The target is bacterial 3-dehydroquinate dehydratase.

Target sequence: MSKVHLNPKIQVIHGPNLNLLGTRDPSVYGTMTLNGINERLVVLAKENRAELRAFQSNVEGEIINAIHAATGWADGIIINPGAFGVYAYAIADALAGTGLPAIEVQISNVQAREEWRSRSVLSPVIVGYIGGLGWHGYILAVQGLLAVIEQRIGSALIA

Starting minibinder: MSDKGLLISVKSLVKELKKLLKEIKEEIKKDDEDNPNLKFVDNFADIVVDYLKDNGFGDNDMIDLDVEISFKNPKFQKIFKKLRKVIKRR

All structures and binding effects described here are computed, not measured.

## Mutant 1

What happens when the binder changes isoleucine 28 to leucine and asparagine 43 to serine?

Result: The pair is expected to enhance affinity, and this mutant becomes the working design. Position 28, in the first helix, stays clear of the target. In the second helix, Asn43 rests against target Gln143, which the shorter serine only grazes. These contacts do not explain the gain.

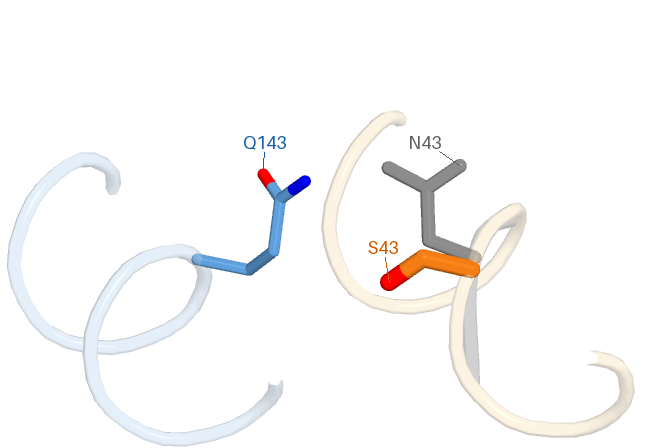
Asparagine 43 to serine beside target Gln143, with the old side chain gray, the new one orange and target residues blue. Only one of the repeated predictions is pictured each time, with dashes for its possible hydrogen bonds; the text goes by what most predictions agree on, which may be fewer bonds.

## Mutant 2

How does the binder respond to phenylalanine 40 to aspartate with glutamate 68 to aspartate?

Result: The swaps are predicted to destabilize the complex greatly, leaving no reliable binding arrangement. Binder Phe40 normally lies against target Leu140, Gln143 and Gly144, so a charge replacing that greasy ring is a likely cause. Shortening Glu68, a strand residue that touches target Tyr129, may contribute.

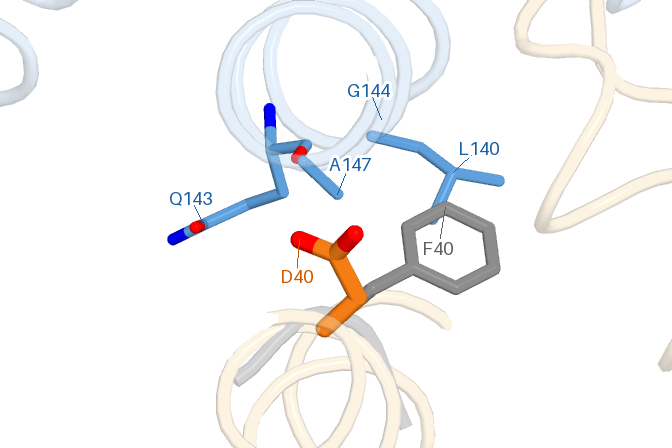
Phenylalanine 40 to aspartate, overlaid on the earlier pose, with target Leu140, Gln143 and Gly144.

## Mutant 3

What follows from proline 36 to histidine, tyrosine 51 to leucine and lysine 75 to glutamine?

Result: The modelled interaction gets much weaker. Tyr51, in the binder's second helix, touches target Leu133 and His136 and hydrogen-bonds to the Gly132 backbone. Leucine keeps only Leu133, a plausible source of the loss. However, the loop histidine also trades target Gln151 for Asn48 and Leu146. Position 75 makes no lasting contact either way.

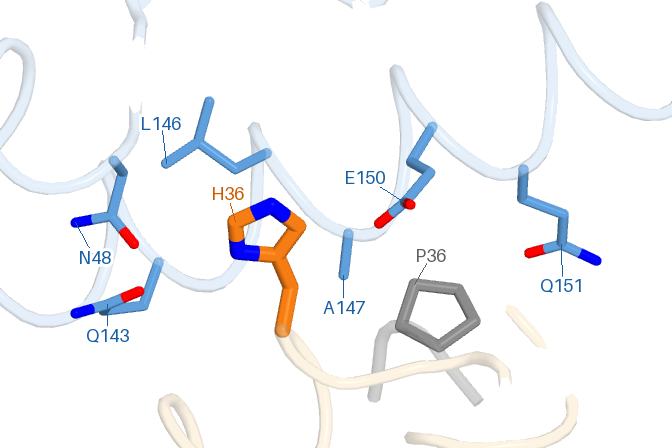
Proline 36 to histidine near target Asn48, Leu146, Ala147, Glu150 and Gln151.

## Mutant 4

What do tyrosine 51 to tryptophan and serine 70 to methionine do?

Result: They are expected to reduce affinity sharply, and the binder's placement becomes uncertain. Tryptophan may be too bulky for the site beside target Leu133 and His136. Methionine could also disturb the binder's strand, where Ser70 pairs with target Tyr129 through the backbone.

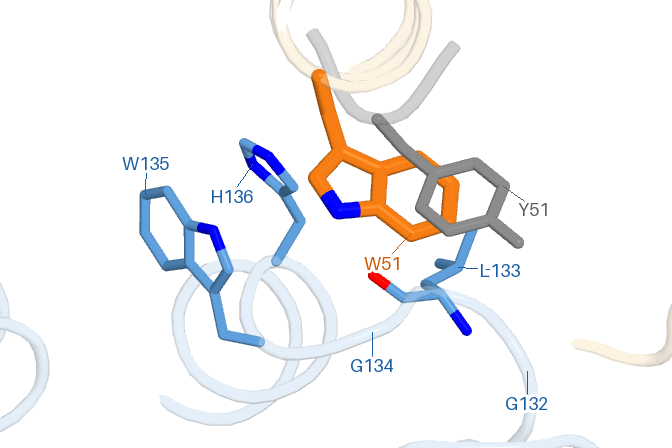
Tyrosine 51 to tryptophan, overlaid on the earlier pose, with target Gly132 through His136.

## Mutant 5

How do aspartate 50 to histidine and lysine 72 to tryptophan affect the complex?

Result: They are predicted to destabilize it. Either residue at binder position 50 only brushes target His136. In the loop after the strand, Lys72 hydrogen-bonds to the backbone of target Ser123, Pro124 and Ile126. Tryptophan gives up those bonds and lies against target Ile103, Val127, Gly144 and Val148. Its bulk may unsettle its neighbors, since binder Phe71 loses contact with target Gly128 and binder Asn73 loses its bond to target Gln151.

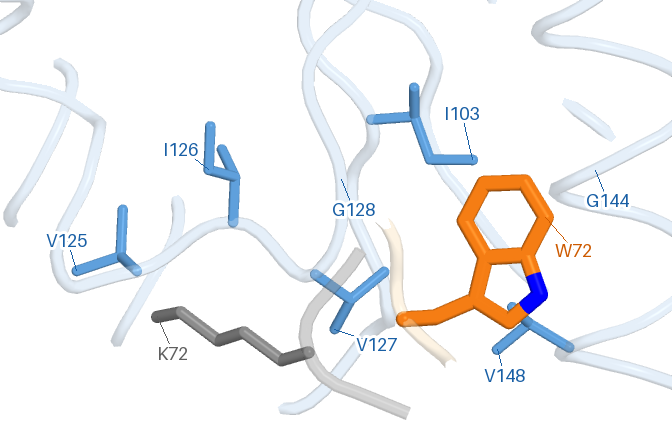
Lysine 72 to tryptophan among target Ile103, Val127, Gly144 and Val148.

## Mutant 6

What comes of isoleucine 47 to phenylalanine plus phenylalanine 76 to tyrosine?

Result: The modelled interaction gets far weaker, with no dependable pose. Ile47, in the binder's second helix, fits against target His136, Ile139 and Leu140, where a rigid ring may lack room. Binder Phe76 has no persistent target contact at this stage, though its swap cannot be ruled out.

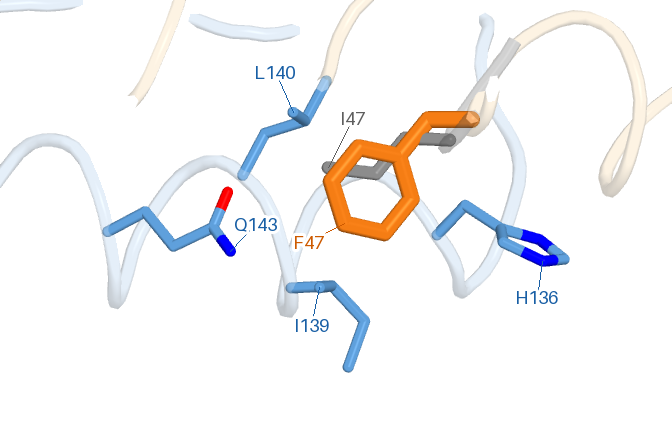
Isoleucine 47 to phenylalanine near target His136, Ile139 and Leu140.

## Mutant 7

Where do tyrosine 51 to lysine and valine 67 to alanine lead?

Result: Together they are expected to reduce affinity severely, and no trustworthy arrangement emerges. Binder Tyr51 and loop residue Val67 both touch target Gly132 and Leu133. A flexible, charged chain and a small methyl group probably cover this patch poorly.

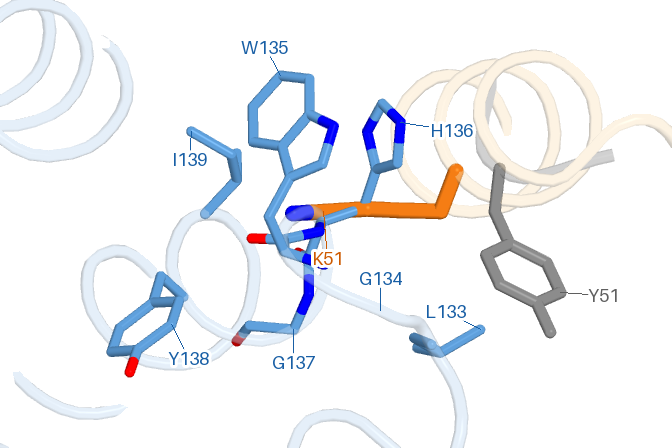
Tyrosine 51 to lysine, overlaid on the earlier pose, with target Leu133 through Ile139.

## Mutant 8

What is the effect of isoleucine 69 to valine and lysine 72 to arginine?

Result: Predicted affinity is about the same, and the working design stays. On the binder's strand, valine keeps the contact with target Ile130 and adds Leu140. Arginine, another long, positive hydrogen-bond donor, reproduces lysine's bonds to the backbone of target Ser123, Pro124 and Ile126.

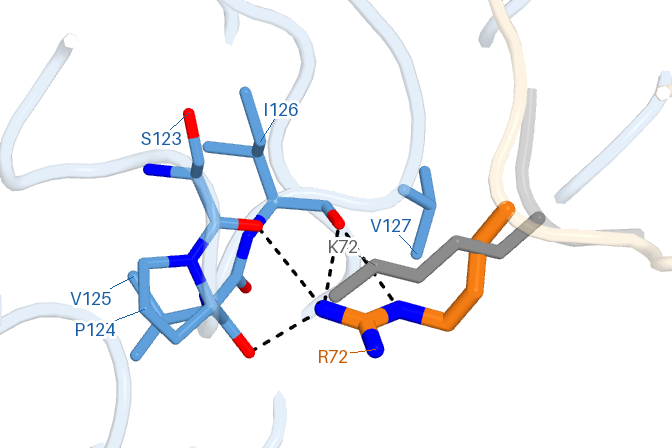
Lysine 72 to arginine beside target Ser123 through Val127.

## Mutant 9

How does the design fare with phenylalanine 44 to tryptophan and serine 70 to aspartate?

Result: This mutant is predicted to destabilize the complex heavily, and its pose is unreliable. Phe44, in the binder's second helix, sits against target Leu140, where a larger ring may crowd the interface. Aspartate also tends to fit poorly in strands and could upset the pairing with target Tyr129.

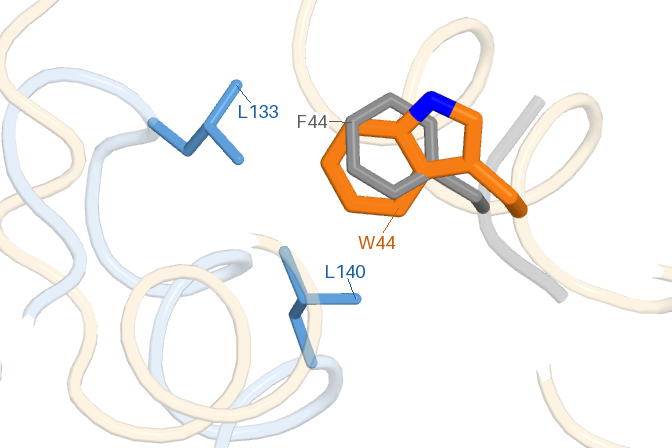
Phenylalanine 44 to tryptophan, overlaid on the earlier pose, with target Leu133 and Leu140.

## Mutant 10

What about lysine 39 to glycine, isoleucine 47 to valine and glutamate 68 to asparagine?

Result: The modelled interaction gets stronger, and all three swaps enter the working design. Binder position 39 has only glancing contacts before and after. The smaller Val47 still reaches target His136, Ile139 and Leu140. Neutral Asn68 keeps glutamate's contact with target Tyr129 and its backbone bond to Gly131. Such similar contacts leave the gain unexplained.

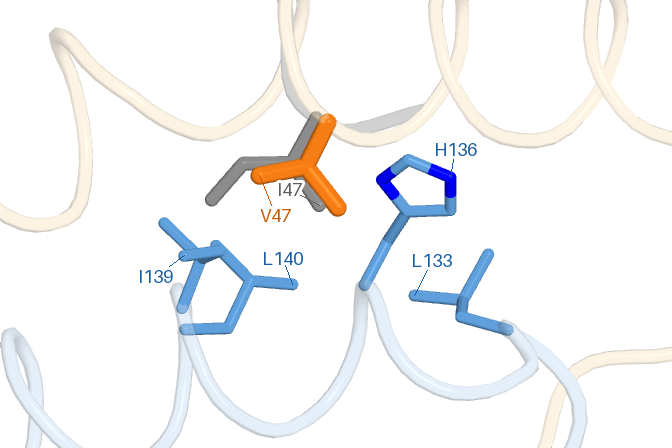
Isoleucine 47 to valine near target His136, Ile139 and Leu140.

## Mutant 11

What changes with aspartate 66 to asparagine and lysine 72 to serine?

Result: Expected affinity hardly moves, and neither swap is kept. Binder loop position 66 loses its hydrogen bond to target Asn109. Serine cannot reach target Ser123, Pro124 or Ile126, but retains the backbone pairing with Val127. Lysine's side-chain bonds therefore seem dispensable, suggesting that their loss alone does not explain mutant 5.

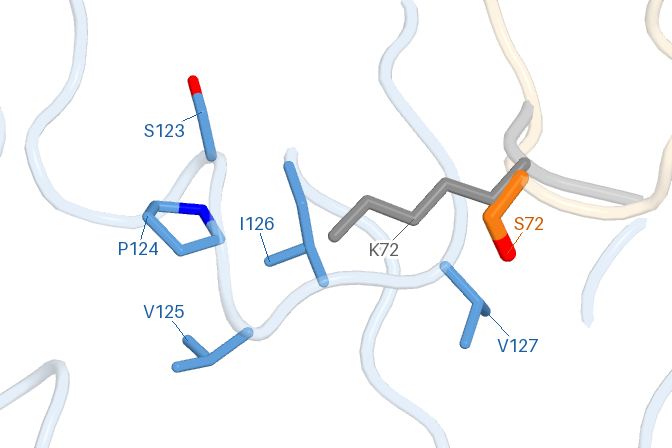
Lysine 72 to serine beside target Ser123 through Val127.

## Mutant 12

How do asparagine 37 to tyrosine and phenylalanine 57 to tyrosine play out?

Result: They are expected to enhance affinity, and both join the working design. At the start of the binder's second helix, Asn37 only skims target Ala147 and Gln151. Tyrosine lies against both and hydrogen-bonds to Gln151. That makes it the likelier contributor, as loop position 57 stays off the target, though neither swap is tested alone.

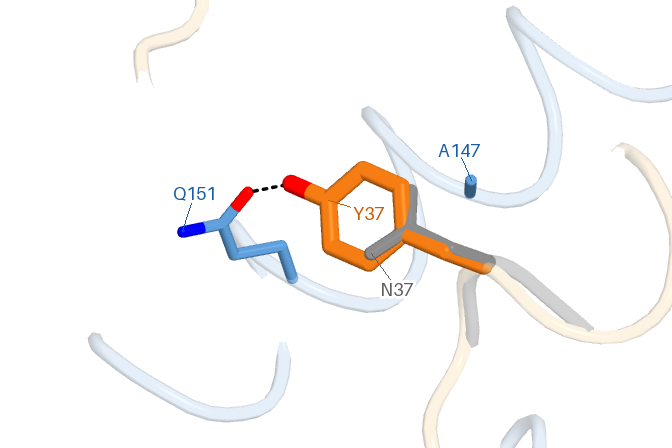
Asparagine 37 to tyrosine beside target Ala147 and Gln151.

## Mutant 13

What do phenylalanine 44 to histidine and asparagine 73 to arginine bring?

Result: The modelled interaction gets much weaker. Histidine still meets target Leu140, but is a more polar partner for it. Arginine loses the hydrogen bond from binder loop residue Asn73 to target Gln151. Nearby, binder Phe71 loses target Ile130, and binder Phe76 loses target Gly144 and Ala147. Either swap could be responsible.

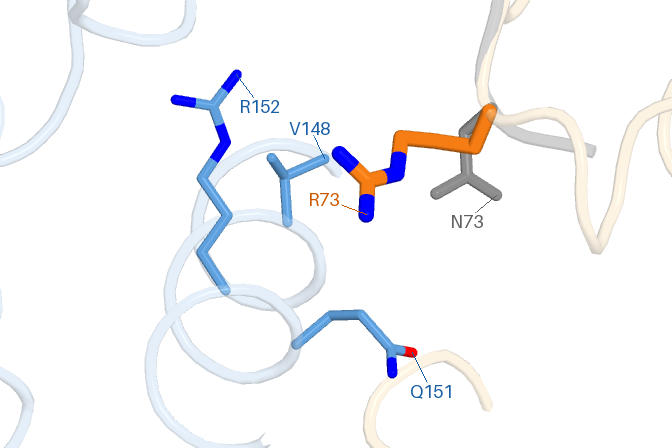
Asparagine 73 to arginine near target Val148, Gln151 and Arg152.

## Mutant 14

What happens with leucine 38 to proline and tyrosine 51 to phenylalanine?

Result: The pair is predicted to destabilize the complex markedly. Phenylalanine keeps tyrosine's contacts with target Gly132, Leu133, Gly134 and His136, and binder position 38 stays off the target, so contacts offer no explanation. Proline may distort the binder's second helix, or the missing hydroxyl may matter.

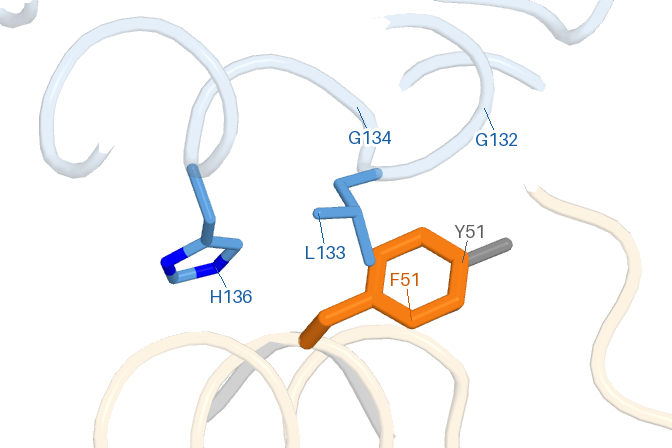
Tyrosine 51 to phenylalanine near target Gly132, Leu133, Gly134 and His136.

## Mutant 15

How does the binder take proline 36 to lysine and valine 47 to leucine?

Result: Predicted stability is essentially unchanged, so the working design stands. Loop residue Pro36 touches target Glu150, while lysine also reaches Ala147 and hydrogen-bonds to Gln151, without net benefit. Leucine meets the same target residues as valine, suggesting that binder position 47 accepts several aliphatic shapes.

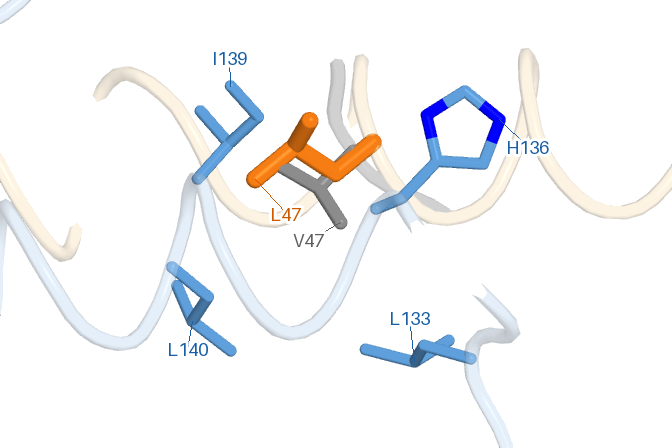
Valine 47 to leucine near target His136, Ile139 and Leu140.

## What this target wants

The best design is mutant 12, which also carries the swaps from mutants 1 and 10. Its interface is confidently modelled, and its predicted binding is far better than the starting design's.

Final sequence: MSDKGLLISVKSLVKELKKLLKEIKEELKKDDEDNPYLGFVDSFADVVVDYLKDNGYGDNDMIDLDVNISFKNPKFQKIFKKLRKVIKRR

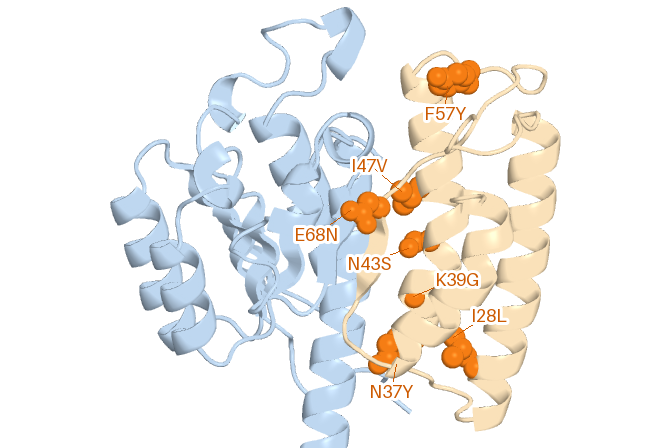
The final complex, with the target pale blue, the binder pale orange and the changed side chains as orange spheres.

The predictions favor a binder helix that covers the target surface from Leu133 to Gln151. On the binder, that means phenylalanines at 40 and 44 against target Leu140, a valine, isoleucine or leucine at 47, and tyrosine at 51 beside target Leu133 and His136. Tyrosine at 37 appears to suit target Ala147 and Gln151.

They also favor keeping the backbone pairing of binder residues 68, 70 and 72 with target Gly131, Tyr129 and Val127. Around it, the best design retains nonpolar Val67, Ile69 and Phe71, serine at 70, and Asn73 bonded to target Gln151. Binder position 72 tolerates lysine, arginine or serine.

Because swaps always come in combination, the cautions are inferences. The predictions argue against charge at binder position 40, tryptophan or histidine at 44, an aromatic ring at 47, replacing Tyr51 or Ser70, tryptophan at 72, arginine at 73 and proline at 38.